# A nanobody against a bacterial DUF5320 domain-containing protein

Our target is a bacterial DUF5320 domain-containing protein: MGRFEATLDQQQIQHGYSLLKLMEHLDHEMAVLNQQRLQEGLEEQERSRLTRVKRSHLRKIQDCIAELENSGFNQWLLERRLT

Our starting nanobody, numbered sequentially rather than by an antibody scheme, is: EVQLVESGGRLVRTGGSLRLSCAASGYTGGIAINGWFRQAPGKEREVVAAILSLLGGTWYADSVKGRFTISRDNAKNTVYLQMNSLKPEDTAVYYCARQSELGGGRFTAENIDYWGQGTQVTVSS

Predicted structure:
């Protein structure tokens, strides 16, 4: 089986970096959400809301990871940074 | 913030195997490149292998391809370097490294945010 390696075009590269930036933003928001969920006196309705928001963020991060891997961005990035 | 501690370096015979560990403490989340460098006496530090945290892609220097494998155990916050078919030329101090900012340029010694203390690997004839 021959390896088919598509060189990423400029739009693919820009999209990849946009997904990385989104992931970093979501990771930061997850840290904030974790701190909010630990506050004393937090009502259960609000704790449930924060849990739902956290779950939504986690799903978006996982979707980004899958898209980056499937597009070949991860390997392109490593080759650019290491060669 | 982040502390890296290597372990596992020792004396081994040519053809032998060894696994290095790099345990991380502090904040280990986010997108980063983790990797291993090595430095032989009188030489500059050179990159050996790298892995994208969270994303999972790997990279290897030509001199170690097929012999070394980098991996990560997310539950233990630990990066490993499995070294097989060791040669005397692999003798060096091995350092684990982390570059936390993906926009920070090439993964070279000058751009690394965090270093471990180093672990000596010696491969004898």
């Amino acid at each position: 089986m021959g390896r088919f390696e598509a060189t990423l075009d400029q739009q693919q590269i820009q999209h990849g970096y946009s997904l990385l930036k989104l992931m970093e933003h979501l990771d930061h928001e997850m840290a904030v959400l974790n701190q909010q969920r630990l506050q004393e006196g937090l009502e259960e309705q609000e704790r449930s809301r924060l849990t739902r928001v956290k779950r939504s963020h986690l799903r978006k991060i996982q979707d980004c990871i899958a898209e980056l891997e499937n597009s070949g961005f991860n390997q392109w990035l490593l080759e650019r940074r290491l060669t | 913030e982040v502390q890296l501690v290597e372990s596992g370096g020792r004396l081994v015979r040519t053809g032998g195997s060894l696994r290095l560990s790099c345990a991380a403490s502090g904040y280990t989340g986010g997108i980063a490149i983790n990797g291993w460098f090595r430095q032989a006496p009188g030489k500059e530090r050179e990159v050996v292998a790298a892995i994208l945290s969270l994303l999972g892609g790997t990279w290897y220097a030509d001199s170690v391809k097929g012999r070394f494998t980098i991996s990560r155990d997310n539950a233990k916050n630990t990066v490993y370097l499995q070294m097989n078919s060791l040669k005397p030329e692999d003798t060096a101090v091995y350092y684990c490294a982390r570059q936390s900012e993906l926009g920070g340029g090439r993964f070279t010694a000058e751009n690394i945010d965090y270093w471990g203390q180093g672990t000596q690997v010696t491969v004898s004839s």

Every structure and outcome I describe is computed, not measured, and real binding may differ.

## CDR3, CDR2 and the end of the target chain

Let's begin with two edits to the starting nanobody, our reference: A32→N in CDR1 and G105→R in CDR3. A32 has no lasting contact with the target, while the backbone of G105 hydrogen-bonds to target R81. As far as predicted binding goes, the pair is neutral, so the reference stands. N32 finds no partner either, and R105 makes the same backbone bond, so neither new side chain appears to add anything.

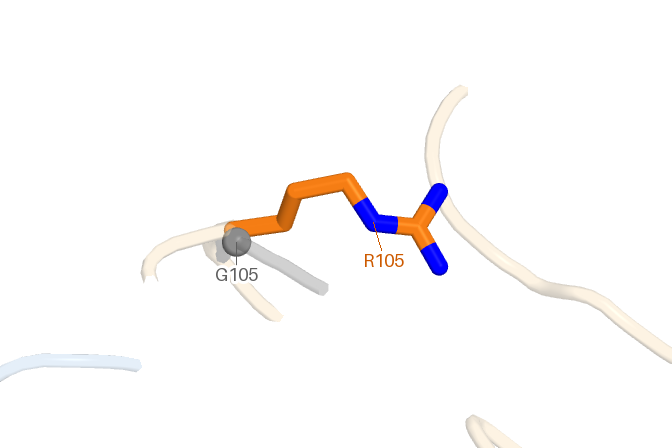
Here is G105→R, with no target residue near enough to draw; close-ups show the old side chain in gray, the new one in orange and target residues in blue. Each close-up shows one of several predicted models, with close polar atoms joined by dashes; the text counts only contacts that most of the models share.

Next door is R106→G, which removes an arginine that hydrogen-bonds to the backbone of target T83. Here's my read on the prediction: probably a loss in affinity. The glycine only grazes target R81. With no side chain it cannot reach T83, and it may also loosen the loop.

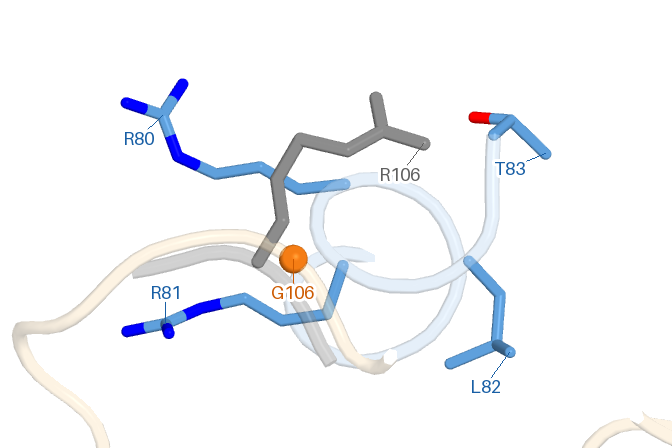
R106→G is shown with target R80, R81, L82 and T83.

Over in CDR2, W59→V replaces a tryptophan lying against target L78, L82 and T83. Following this edit, the binder is expected to bind far less tightly. No reliable bound arrangement emerges, so I have no new contacts to describe. Presumably valine is too small to cover those leucines as the broad ring does.

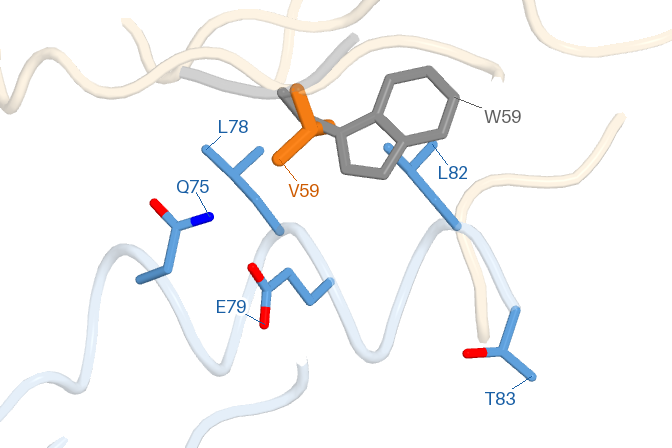
W59→V is shown with target Q75, L78, E79, L82 and T83.

Also in CDR2, G56→S changes a residue with no stable target contact. Its modelled effect on binding is a probable improvement, and this design becomes the reference. S56 hydrogen-bonds to target N74 through both backbone and side chain. Those bonds seem to outweigh the contact that binder L52 loses with target L77.

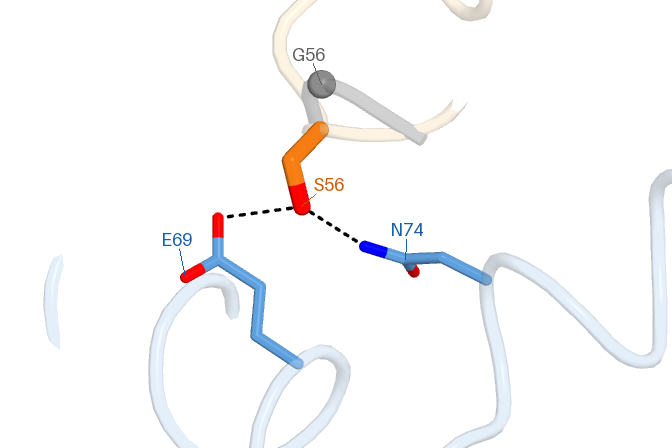
G56→S is shown with target E69 and N74.

Back in CDR3, E101→G removes a glutamate that just brushes target R81. If I had to sum up the prediction in a word, it'd be neutral, and the reference keeps E101. The glycine's backbone hydrogen-bonds to R81, a gain perhaps offset by extra flexibility or by losing a negative charge near that arginine.

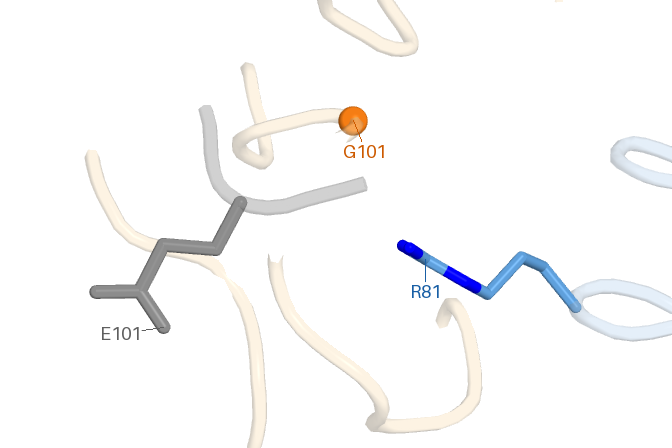
E101→G is shown with target R81, the old binder overlaid on the new pose.

Now take W59→Q in CDR2 together with F107→L in CDR3. In the reference, W59 rests on target L82 and T83, while F107 lies against target R81 and L82 and shares a backbone-to-backbone hydrogen bond with R81. A quick pass on the prediction: the pair seems to hurt binding badly. Q59 touches target L78 and L82, and L107 holds on to R81 but loses L82. I suspect that L82 is poorly covered without the aromatic rings, though I can't divide the blame between the edits.

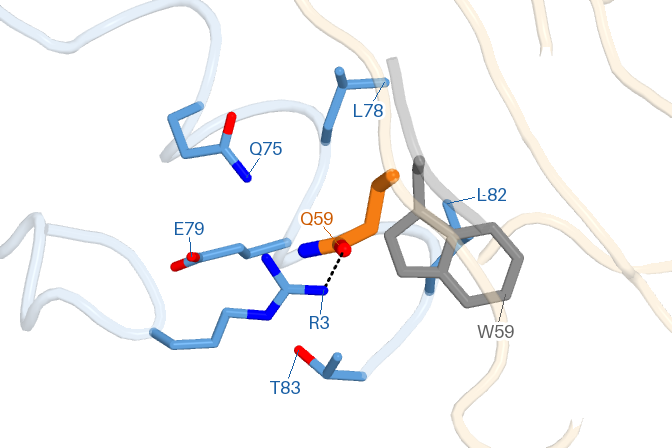
W59→Q is shown with target R3, Q75, L78, E79, L82 and T83.

## The loops facing the target's helices

The next design combines G30→Y in CDR1 with G57→P in CDR2. The backbone of G30 hydrogen-bonds to target D27, and G57 lightly touches target L78. For binding to the target, the combination is predicted to be strongly detrimental.

Y30 now meets target D27, M30 and I61, P57 meets target N74, Q75 and L78, and binder W59 picks up L78. But binder S56 loses its bonds to target N74, and binder L55 leaves target M23. Proline may distort the CDR2 turn, although either edit could be responsible.

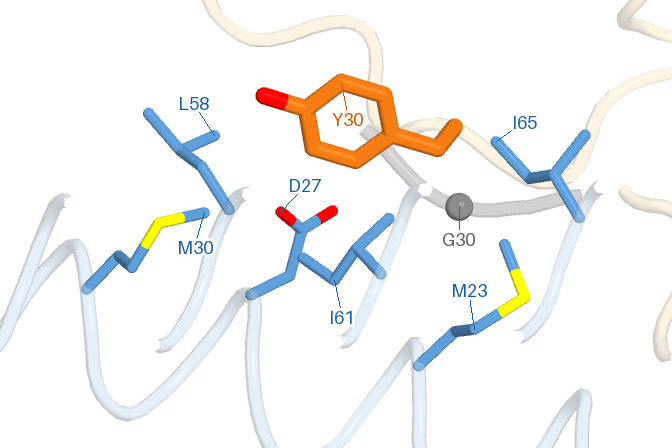
G30→Y is shown with target M23, D27, M30, L58, I61 and I65, the old binder overlaid on the new pose.

With I31→K, we change a CDR1 isoleucine nestled against target L20, M23 and E24. My read is that predicted affinity probably falls. The lysine still touches L20 and M23, and it forms a salt bridge with target D27. That bridge apparently doesn't repay the cost of putting a flexible, charged side chain on a largely hydrophobic patch.

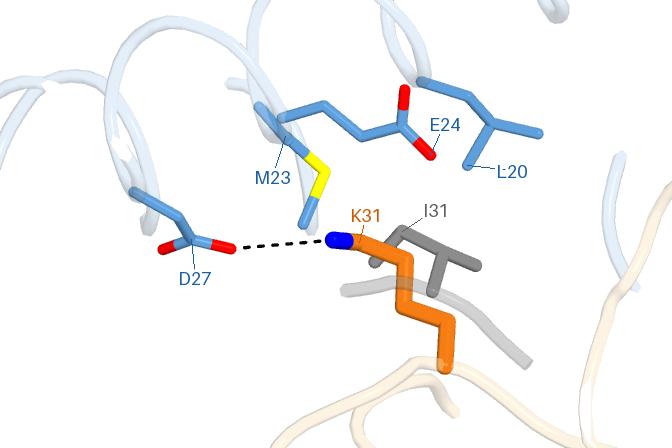
I31→K is shown with target L20, M23, E24 and D27.

Now L54→R in CDR2 comes together with E101→G in CDR3. L54 makes only glancing contact with target I65, as E101 does with target R81. Following these edits, the binder is expected to bind more tightly, and both enter the reference. R54 forms a salt bridge with target D27, while G101 just skims target E24. Since E101→G alone makes no clear difference, the likely contributor is the arginine, which turns an underused position into a charge pair.

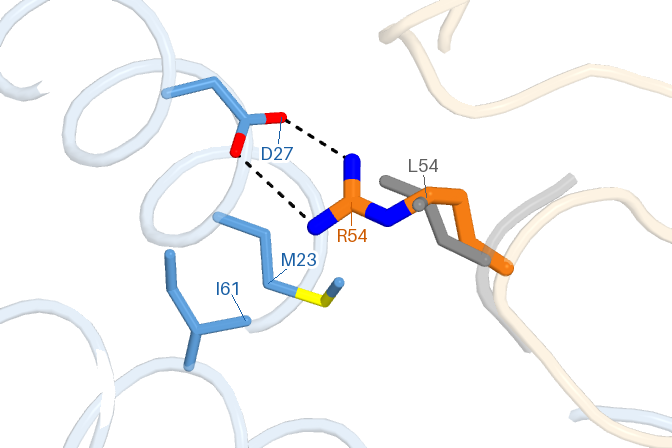
L54→R is shown with target M23, D27 and I61.

In CDR1, G29→R replaces a glycine that grazes target D27. The computed effect on binding is a probable wash, so G29 stays. The arginine only brushes target D27 and A31, and binder R106 stops nestling against target T83. No salt bridge forms, which may be why the added charge brings nothing.

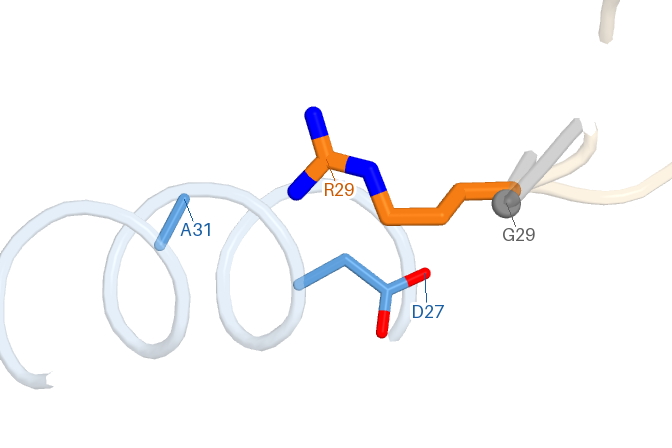
G29→R is shown with target D27 and A31.

Then comes G57→V, at a CDR2 glycine in faint contact with target Q75 and L78. In a word, the prediction is worse. The valine presses against target N74, Q75 and L78, binder I33 and W59 also reach L78, and binder G30 gains a backbone bond to target D27. However, binder A50, L52 and L55 lose their contacts with target L82, L78 and M23, respectively. I infer that bulk here pushes neighboring residues out of place.

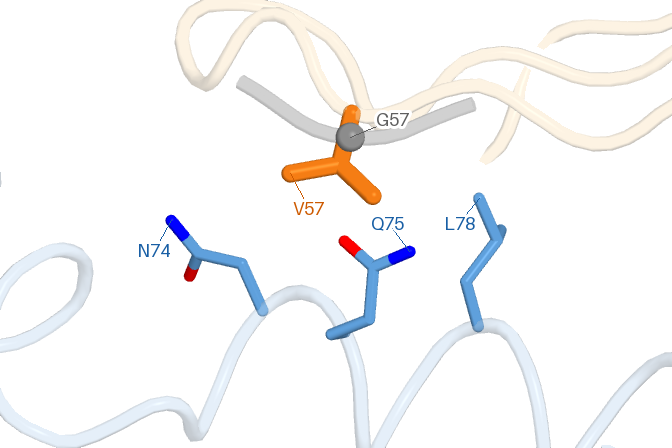
G57→V is shown with target N74, Q75 and L78.

## CDR3 and CDR1, around target R81 and D27

G103→Y puts a ring in CDR3 where glycine scarcely touches target R81. On a quick pass, the edit seems binding-neutral in the model, and it isn't kept. The tyrosine lies against target Y17 and K21. These contacts don't explain the lack of gain, though they may be too exposed to matter much.

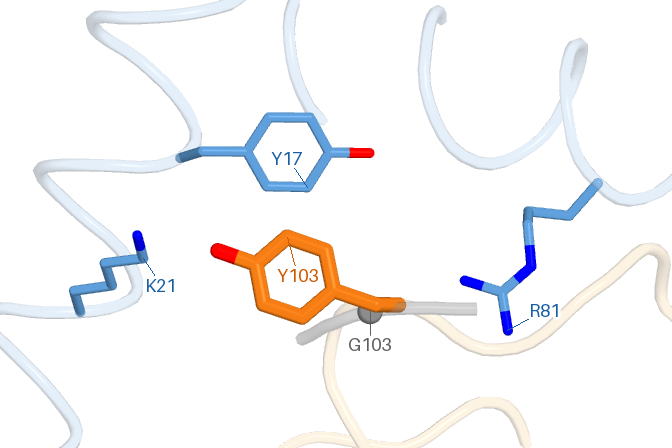
G103→Y is shown with target Y17, K21 and R81.

R106→K swaps out the CDR3 arginine that leans on target T83 and hydrogen-bonds to its backbone. As far as modelled binding goes, the edit is neutral, and arginine stays. The lysine bonds to the backbone of target R80 and T83 and rests against R81, so it seems to do much the same job.

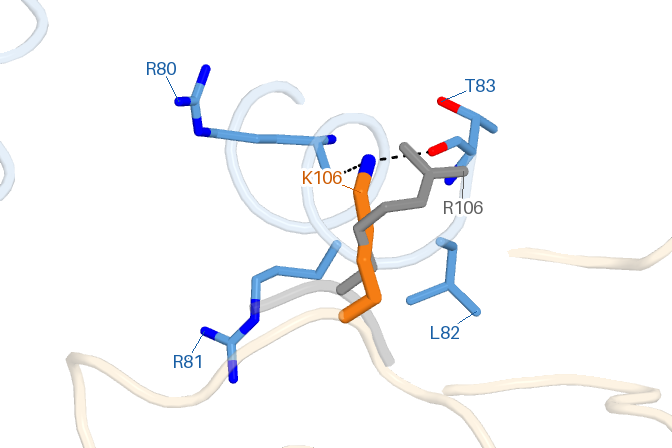
R106→K is shown with target R80, R81, L82 and T83.

G29→L returns us to the CDR1 glycine that lightly touches target D27. Here's my read on the model: probably a loss in affinity. The leucine hardly reaches target I65, and the whole binder shifts. Binder T28 now hydrogen-bonds to D27 and binder I31 leans on it, but binder R54 loses its salt bridge there. Binder A50 and L55 also part from target L82 and M23, respectively. The cost probably comes from that rearrangement, since arginine at position 29 is tolerated.

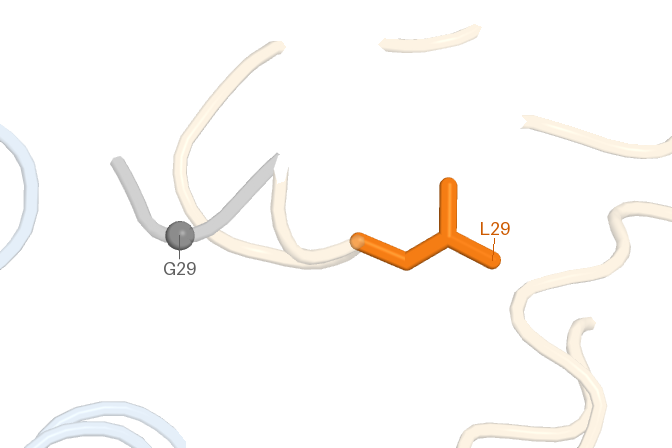
G29→L is shown with the old binder overlaid on the new pose and no target residue near enough to draw.

R106→Q removes the charge from the CDR3 residue that touches target T83 and bonds to its backbone. After this edit, the binder is predicted to bind about as tightly as the reference, which is unchanged. The glutamine bonds to the backbone of target R81 and T83 and lies against R81. Arginine, lysine and glutamine all serve where glycine falls short, suggesting that reach and hydrogen bonding matter more than charge.

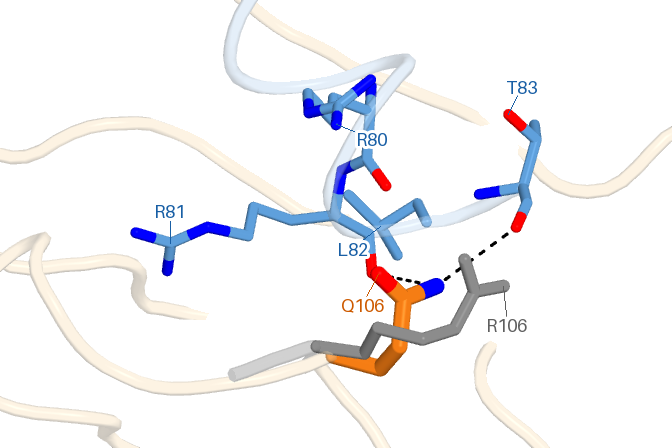
R106→Q is shown with target R80, R81, L82 and T83.

N34→V changes a CDR1 residue with no persistent target contact. Its computed effect on binding is a probable improvement, and the design becomes the reference. The valine doesn't engage the target either. Elsewhere, binder G30 gains a backbone bond to target D27, and binder S100 and G101 gain backbone bonds to target R81. In exchange, binder L102 loses its bond to R81, and binder L55 and R106 no longer rest on target M23 and T83, respectively. The effect looks indirect, perhaps through how valine supports the loops.

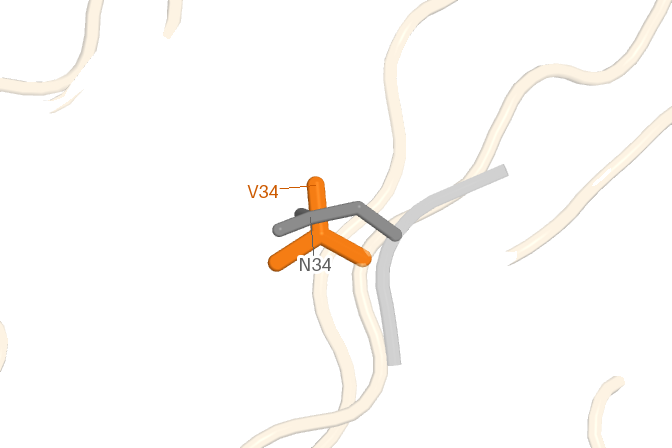
N34→V is shown with no target residue near enough to draw.

G105→V adds a branched side chain where the CDR3 backbone bonds to target R81. My one-word summary of the prediction is neutral, so glycine stays. V105 keeps that bond, although binder G103 loses its own to R81. As with arginine here, the backbone appears to do the work.

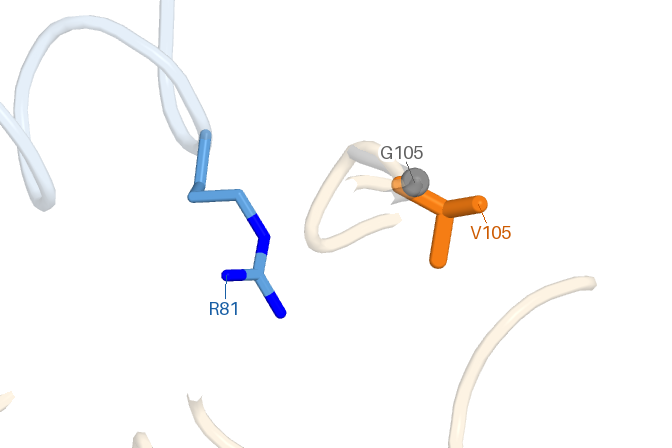
G105→V is shown with target R81.

Nearby, G103→S changes another glycine whose backbone bonds to target R81 in the reference. A quick pass on the prediction: it seems binding-neutral, and it isn't carried forward. Serine preserves the backbone bond, and its hydroxyl apparently adds nothing.

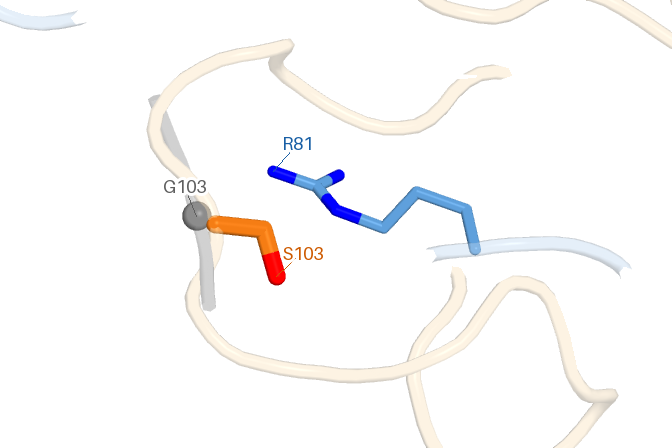
G103→S is shown with target R81.

## The interface as a whole

The best design overall carries N34→V, L54→R, G56→S and E101→G. It is predicted to bind far better than the start, and its interface is modelled with confidence.

Its sequence is: EVQLVESGGRLVRTGGSLRLSCAASGYTGGIAIVGWFRQAPGKEREVVAAILSRLSGTWYADSVKGRFTISRDNAKNTVYLQMNSLKPEDTAVYYCARQSGLGGGRFTAENIDYWGQGTQVTVSS

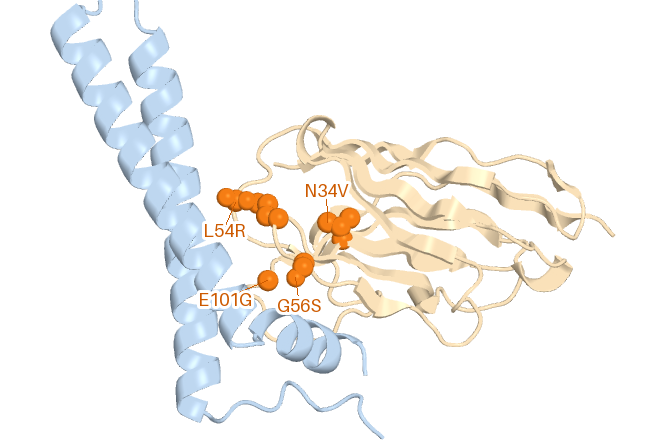
The final complex has the target in pale blue and the binder in pale orange, with side chains that differ from the start as orange spheres.

So what does this target want? The predictions favor hydrophobic cover for target L82, supplied by the binder's aromatic W59 and F107 alongside V47 and A50. Along the helices, they favor nonpolar I31 against target L20 and M23, with binder L52 and L55 covering target L78, I65 and L68.

Among polar contacts, they favor a small hydrogen-bonding serine at binder position 56, which ends up engaging target E69 and N74, and probably an arginine at 54 to pair with target D27. CDR3 holds target R81 largely through backbone bonds, and its position 106 suits a long hydrogen-bond donor that reaches target T83. Away from the contact surface, valine is preferred to asparagine at binder position 34.

The predictions argue against shrinking the aromatic cover, putting lysine at binder position 31, stripping the side chain from 106, crowding the glycine at 57 or placing leucine at 29. They favor new contacts that leave the main existing ones in place.